The target is Autophagy-related protein 8h from Arabidopsis thaliana.

Target sequence: MGIVVKSFKDQFSSDERLKESNNIIAKYPDRIPVIIEKYSNADLPDMEKNKYLVPRDMTVGHFIHMLSKRMQLDPSKALFVFVHNTLPQTASRMDSLYNTFKEEDGFLYMCYSTEKTFG

Starting nanobody binder, numbered sequentially: EVQLVESGGGVVQPGGSLRLSCAASGFTISDGAMYWYRQAAGIERELIAYIFLRGKIRYVDSVKGRFTISRDNSENTMYLQMNSLRAEDTGLYYCARSTYKIVPFRDADGAFRHWGQGTLVTVSS

Here is the predicted structure of the unmutated complex.
């Protein structure tokens, strides 16, 4: 509705988040739990959902394509996805990013933007 | 329309072997990850083995070295060879297809679009 989207960390405690990630990984071990949030005021749609199960062997490029489809972006619009202020290589697998950058609560945090540079 | 049909279950003594089949129709099994689950009475389904899209295979520790997952793309069928069966392997065995798409947590069941009826494996002396 007109509600400003609160960050996932603002909505849930560290213990709640860790319990959730542990439960979902046990049930869907072929996937990683990803939190995807819009970077600040980027000129892109807000996503209705910010928690996703992503296939471990999906490439970053395919992941970006899936996000673009869910946002119903015009094919001409650029979409960039960042993890820890870094633009990952599109050929990288999502499980590699997860193993490197997952936080202590068991989630991989990513953000999306219209710009190639974070900041 | 997508269907998965498990077969090959039966009654077997401890130490015995069974080979389960999961025949797929309506999609090509090499186009996604495929899974074997089992469910003992009163317990949630337990993942036991899976093949990823690129063919990488994983097993849970309780079945490593005893179970072998494979697929035959020409018959569009996945198999589970179960050796050295134990009483704790008793249960209803399901195959499942994982979609190669992102899914929201709220729709996590959509990660596994289709489940068969299962095939019963009973290990008893």
């Amino acid at each position: 509705m007109g509600i400003v989207v609160k960050s996932f960390k603002d909505q849930f405690s560290s213990d709640e988040r860790l319990k959730e990630s542990n439960n979902i990984i046990a049930k869907y071990p072929d996937r990683i739990p990803v939190i995807i949030e819009k970077y600040s005021n980027a000129d892109l749609p807000d996503m209705e959902k910010n928690k996703y199960l992503v296939p471990r062997d999906m490439t970053v490029g395919h992941f970006i394509h899936m996000l673009s489809k869910r946002m119903q972006l015009d094919p001409s619009k650029a979409l960039f996805v960042f993890v820890h202020n870094t633009l990952p290589q599109t050929a990288s697998r999502m499980d590699s990013l997860y193993n490197t950058f997952k936080e202590e609560d068991g989630f991989l945090y990513m953000c999306y933007s219209t710009e190639k540079t974070f900041g | 329309e997508v269907q998965l049909v498990e077969s090959g279950g039966g009654v077997v003594q401890p130490g015995g072997s069974l080979r389960l089949s999961c025949a797929a129709s309506g999609f090509t099994i090499s186009d996604g990850a495929m899974y074997w689950y089992r469910q003992a009475a009163g317990i949630e389904r337990e993942l036991i083995a899976y093949i990823f899209l690129r063919g990488k295979i994983r097993y849970v520790d309780s079945v490593k070295g005893r179970f072998t997952i494979s697929r035959d793309n020409s018959e569009n069928t996945m198999y589970l060879q179960m050796n050295s069966l134990r009483a704790e392997d008793t249960g209803l065995y399901y195959c499942a297809r994982s979609t190669y798409k992102i899914v929201p947590f709220r729709d996590a069941d959509g990660a596994f679009r289709h489940w068969g009826q299962g095939t019963l494996v009973t290990v008893s002396s």

All structures and binding outcomes here are computational predictions, not measurements.

## Variant 1

Problem: Do the binder mutations L53S, R54S and Y100G impair binding?

Solution: No; predicted binding is left about the same, and the starting design remains the baseline. In CDR3, G100 gives up the tyrosine's close packing against target P55, D57, M58 and H62. In CDR2, S53 gains a hydrogen bond to target D57, and S54 removes a positive charge near target R93. These effects may cancel.

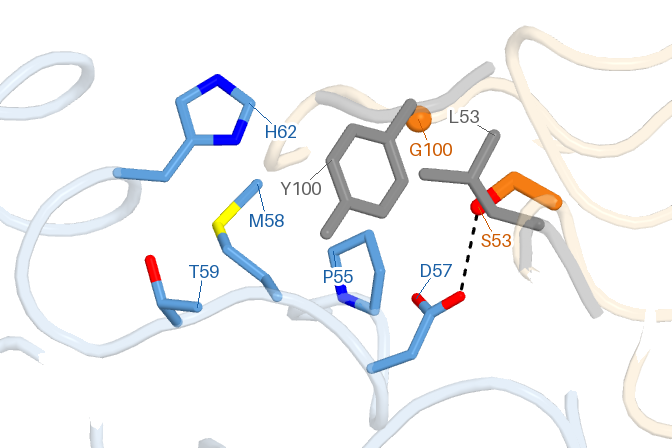
Y100G and L53S near target P55, D57 and H62, with old side chains gray, new ones orange and target residues blue. The close-ups each come from a single predicted structure, whose polar contacts are dashed; only those that persist from model to model count as bonds in the text.

## Variant 2

Problem: How does binding fare with L53N, Y100H and F105D?

Solution: Predicted binding is probably impaired, so the baseline stays. Binder F105 in CDR3 nestles among target I24, P33, Y52, L53 and F107. Aspartate loses that packing and sits near acidic target E20, although it forms a salt bridge with target K51. Binder N53 and H100 both hydrogen-bond to target D57. Emptying a hydrophobic pocket is the likeliest cost, though F105D is not tested alone.

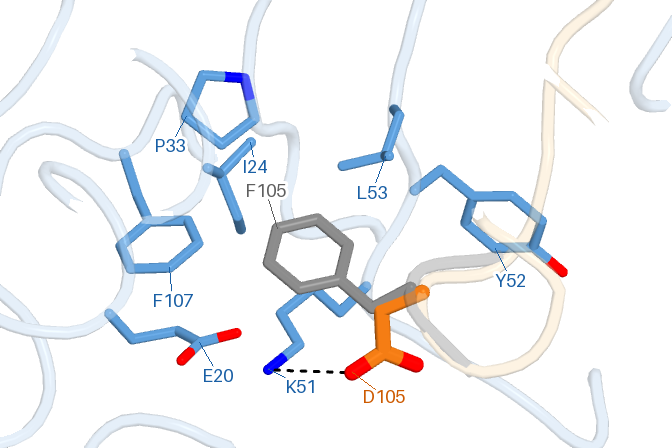
F105D among target E20, I24, K51 and L53.

## Variant 3

Problem: If Y35K, Y50R and R54K were adopted, would they be worth keeping?

Solution: No, predicted binding declines. Binder Y35 in CDR1 hydrogen-bonds to target D30, and binder Y50 in CDR2 rests against target P29. None of the new residues holds a stable contact, and binder L47, F52 and S98 also let go of this loop. Flexible, charged chains seem poor substitutes for the rings that cradle it.

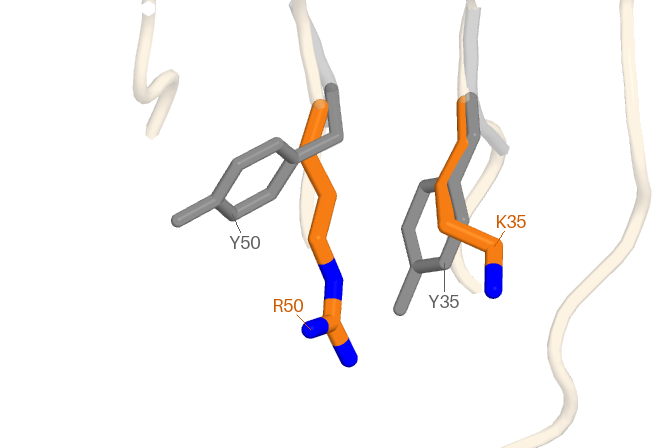
Y35K and Y50R, with the old binder overlaid on the new pose and no target residue near enough to draw.

## Variant 4

Problem: Should S98Q and I102V go into the affinity-maturation round?

Solution: No; these CDR3 mutations are predicted to undermine binding. Q98 keeps serine's hydrogen bond to target R31 but loses the one to D30. The shorter V102 still meets target Y52, V54, M58, F63 and M66 but no longer reaches L67 or R70. The missing bond, a less well filled pocket, or both could be responsible.

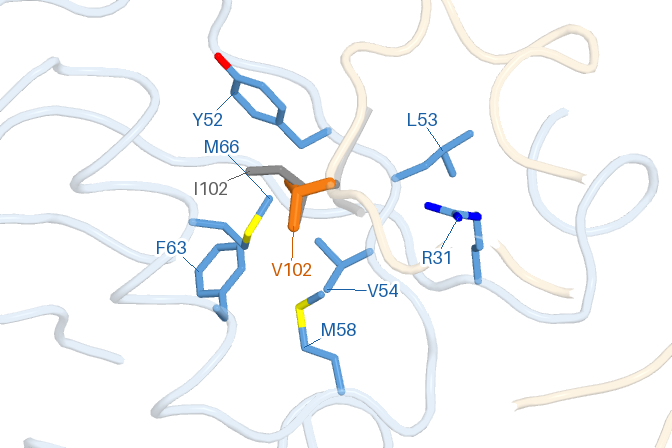
I102V among target Y52, V54, F63 and M66.

## Variant 5

Problem: Is the variant with L53S and D109E predicted to strengthen or weaken binding?

Solution: Neither; predicted binding stays about the same, and the baseline holds. Binder S53 makes no lasting contact here. In CDR3, E109 trades a hydrogen bond to target Y28 for a salt bridge to target K27, plausibly an even exchange.

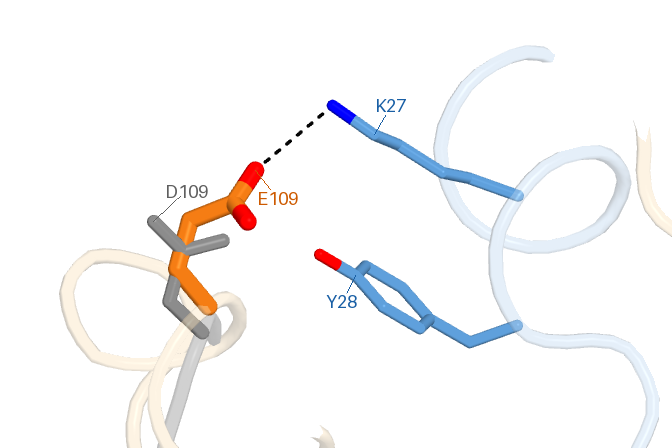
D109E beside target K27 and Y28.

## Variant 6

Problem: Do F52L, L53S and K101E impair binding?

Solution: No, they improve predicted binding, and all three enter the baseline. Binder L52 still lies against target D30, while S53 adds a hydrogen bond to target D57. In CDR3, E101 keeps lysine's backbone bond to target R31 and its contact with M66. A negative charge may be more welcome near that arginine, but no single mutation can take the credit.

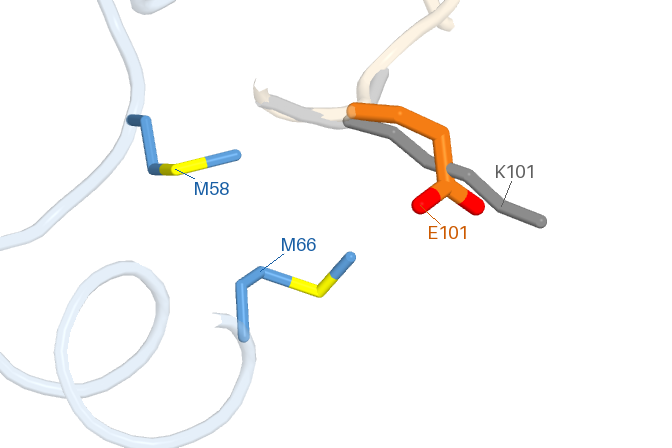
K101E beside target M58 and M66.

## Variant 7

Problem: What is the binding outcome of T99A and E101F?

Solution: Predicted binding is impaired, and both are dropped. The two CDR3 positions keep their backbone bonds to target R31, while F101 loses contact with target M66. Removing the negative charge may matter, but the contacts leave the cause unsettled.

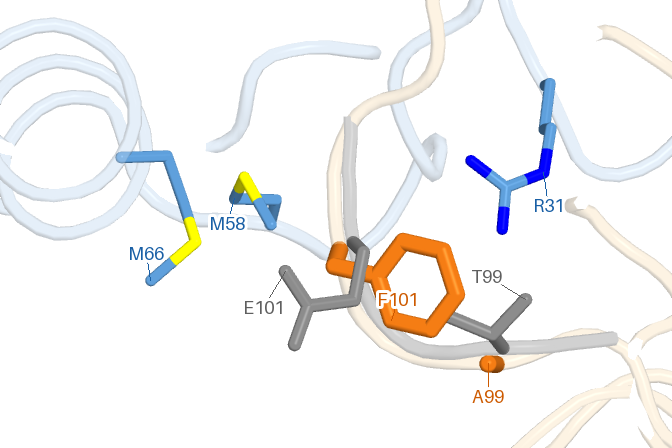
E101F and T99A near target R31, M58 and M66.

## Variant 8

Problem: If V103D were adopted, would it be worth keeping?

Solution: No, predicted binding declines sharply. Binder V103 in CDR3 pairs backbone to backbone with L53 in a target strand. With aspartate, the binder cannot be placed reliably, so its new contacts are unknown. Valine favors an extended backbone, whereas aspartate suits it poorly and is costly to shield from water, which may disrupt the pairing.

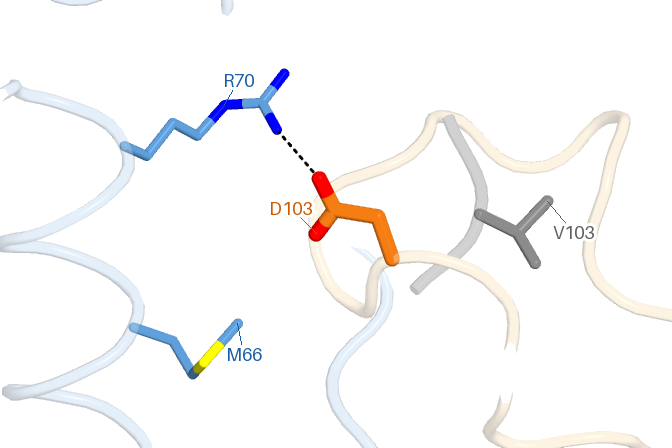
V103D with target M66 and R70, the old binder overlaid on the new pose.

## Variant 9

Problem: Should T99D, E101V and F105E go into the affinity-maturation round?

Solution: No; they are predicted to undermine binding severely, and no trustworthy complex emerges. In the baseline, binder T99 and E101 bond to target R31 through their backbones, and F105 fills the pocket by target I24 and L53. As with F105D, a charge in place of that ring is the natural suspect, although the other mutations may contribute.

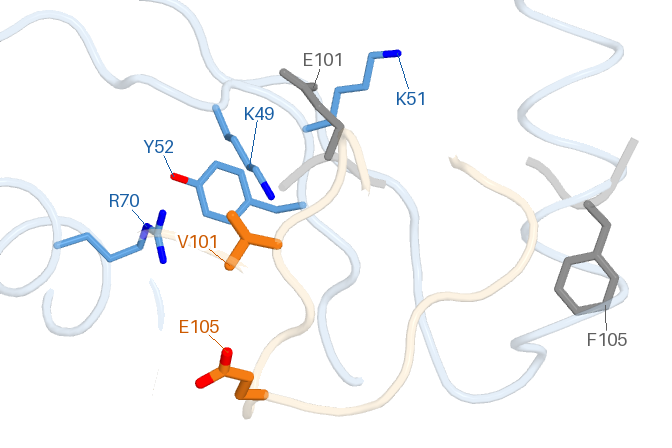
E101V and F105E with target K49, K51, Y52 and R70, the old binder overlaid on the new pose.

## Variant 10

Problem: Is the variant with Y100P and D107E predicted to strengthen or weaken binding?

Solution: It is predicted to strengthen it greatly, and both CDR3 mutations join the baseline. Binder E107 preserves aspartate's salt bridge to target K49. P100 only grazes target R31, P55 and M58, giving up the tyrosine's packing on target D57, which binder L52 now touches and the backbones of S53 and R54 hydrogen-bond to. Proline may stiffen CDR3 while leaving room for CDR2 to approach.

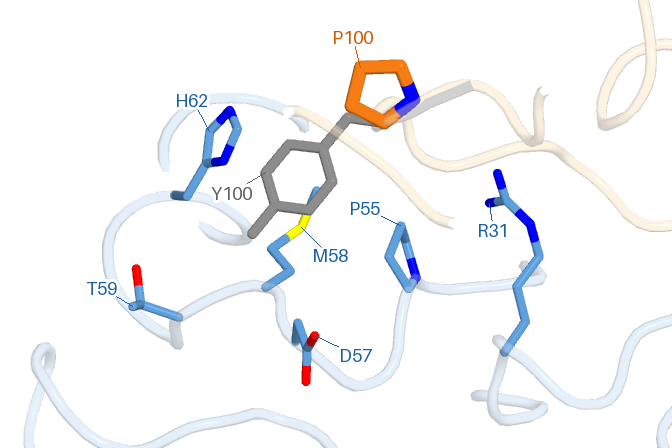
Y100P near target R31, P55, D57 and M58.

## Variant 11

Problem: Does F112L impair binding?

Solution: No, it improves predicted binding and is carried forward. At this CDR3 position, both phenylalanine and leucine lean against target Y28. The smaller side chain may fit more comfortably, but the unchanged contacts do not explain the gain.

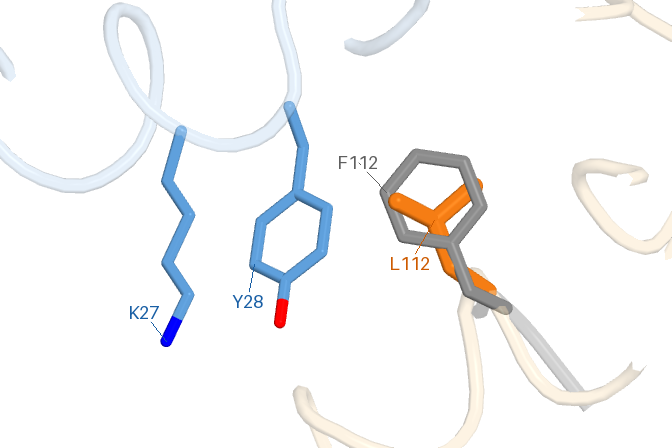
F112L beside target K27 and Y28.

## Variant 12

Problem: How does binding fare with Y50V and D109M?

Solution: Predicted binding is essentially unchanged, and the baseline stays. Binder V50 still covers target P29, suggesting that a nonpolar contact suffices there without a ring. M109 loses the salt bridge to target K27 and merely brushes Y28, so that bridge appears dispensable.

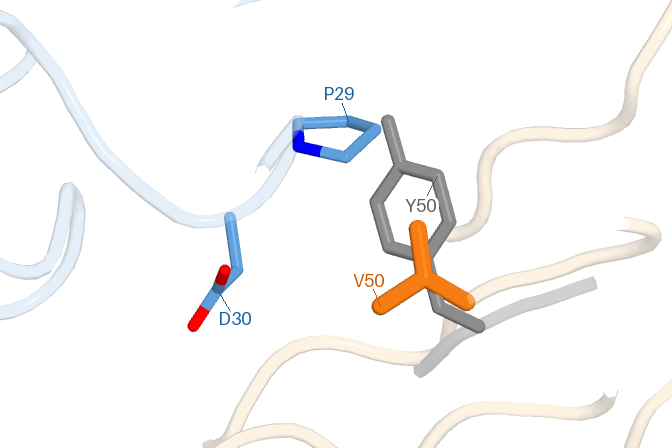
Y50V beside target P29 and D30.

## Variant 13

Problem: If P100L were adopted, would it be worth keeping?

Solution: No, predicted binding declines. Leucine skims target R31, P55 and M58 just as proline does. However, binder S53 and R54 lose their backbone bonds to target D57, and new hydrogen bonds from binder Y37, S53 and D109 apparently do not compensate. This single mutation suggests that proline acts through loop shape more than direct contact.

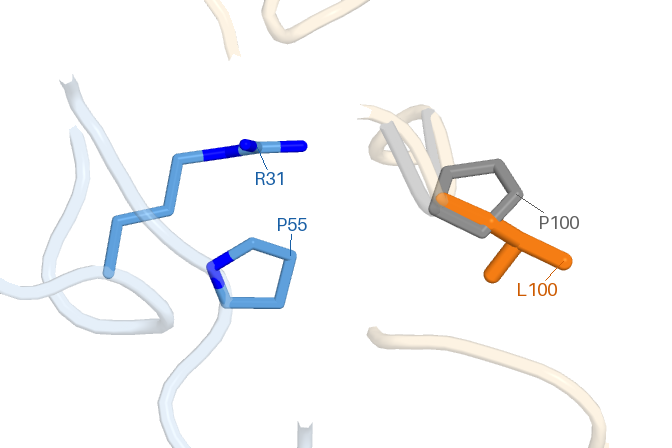
P100L near target R31 and P55.

## Variant 14

Problem: Should R54S, T99I and D109E go into the affinity-maturation round?

Solution: They are optional; predicted binding seems unaffected, and the baseline stays. Binder S54 keeps the backbone bond to target D57 and adds another hydrogen bond, while shedding both arginine's packing and its like-charge encounter with target R93. I99 retains the backbone bond to target R31. E109 swaps the bridge to target K27 for a backbone bond to Y28. The preserved backbone bonds may explain this tolerance.

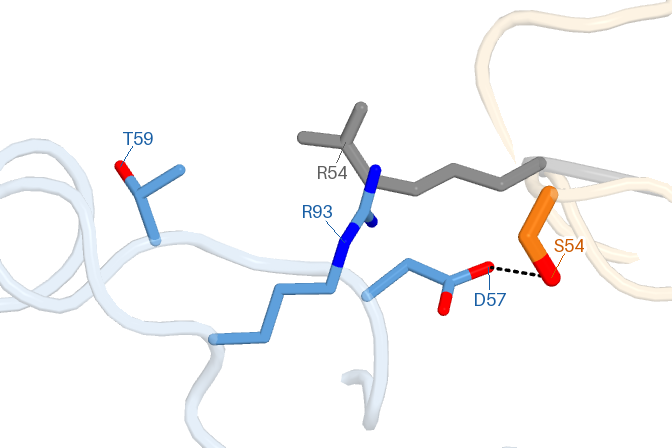
R54S near target D57, T59 and R93.

## Variant 15

Problem: Is the T99N variant predicted to strengthen or weaken binding?

Solution: Neither; predicted binding stays about the same, and the baseline keeps T99. Asparagine holds target R31 through the backbone just as threonine does, which probably makes the side chain secondary.

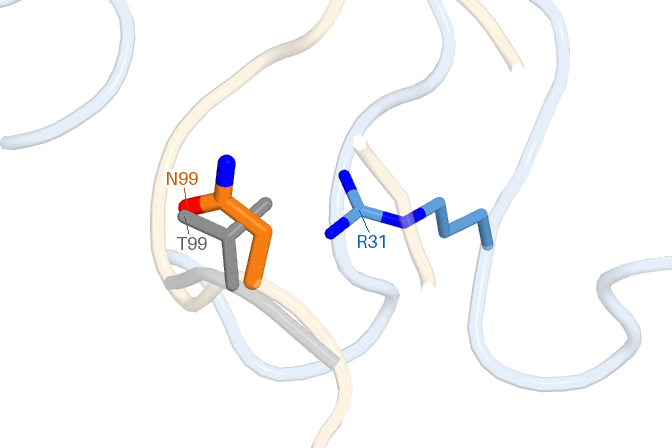
T99N beside target R31.

## Variant 16

Problem: Do L52F, R54S and E101V impair binding?

Solution: Yes, predicted binding is impaired, and none is kept. Binder F52 touches target D30 but no longer D57, and binder positions 53 and 54 lose their backbone bonds to D57. V101 gains contact with target M66. Since R54S is tolerated in variant 14, the bulkier ring at 52 or the lost charge at 101 seems the likelier cause.

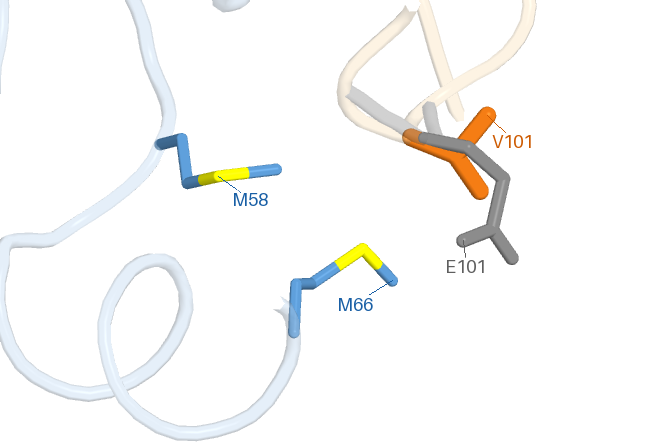
E101V beside target M58 and M66.

## Variant 17

Problem: What is the binding outcome of V103Y?

Solution: Predicted binding is slightly impaired, so valine stays. Tyrosine preserves the backbone pairing with target L53 and adds packing against target R31, so its contacts do not explain the small loss. Valine's branched shape may better support the strand.

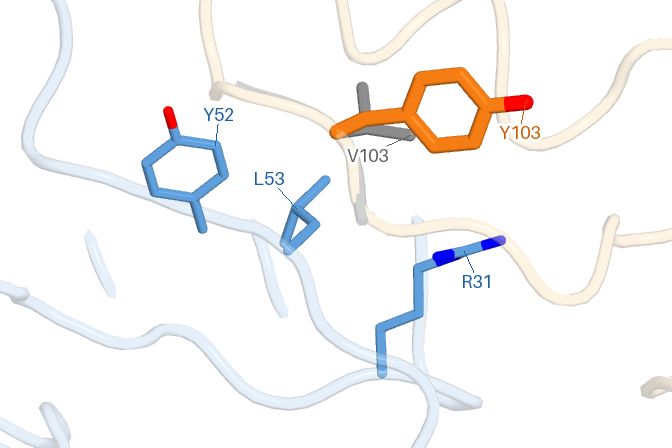
V103Y near target R31, Y52 and L53.

## What the target wants

The best design is variant 11, predicted to bind far better than the start. It carries F52L, L53S, Y100P, K101E, D107E and F112L.

Final sequence: EVQLVESGGGVVQPGGSLRLSCAASGFTISDGAMYWYRQAAGIERELIAYILSRGKIRYVDSVKGRFTISRDNSENTMYLQMNSLRAEDTGLYYCARSTPEIVPFREADGALRHWGQGTLVTVSS

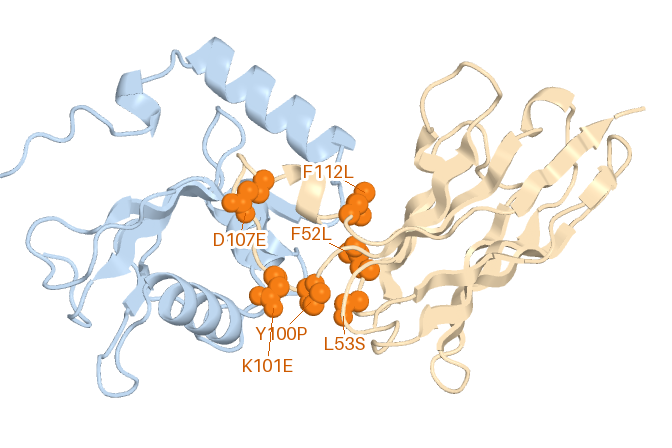
The final complex, with the target pale blue, the binder pale orange and side chains that differ from the start as orange spheres.

The predictions favor a CDR3 that pairs with the target strand at K51 and L53, with valine at binder position 103 and the hydrophobic I102 and F105 filling the neighbouring pockets. They favor proline at 100 and, as a group, binder L52, S53 and E101, with the CDR2 backbone reaching target D57. Around target Y28 to R31, they favor hydrogen bonds from binder Y35 and S98, a nonpolar contact at 50 and leucine at 112.

Binder positions 54, 99 and 109 appear more forgiving. The predictions argue against aspartate at 103 and leucine at 100 and, from combined mutations, against acidic residues at 105, positive charges at 35 and 50, and shortening I102 while enlarging S98.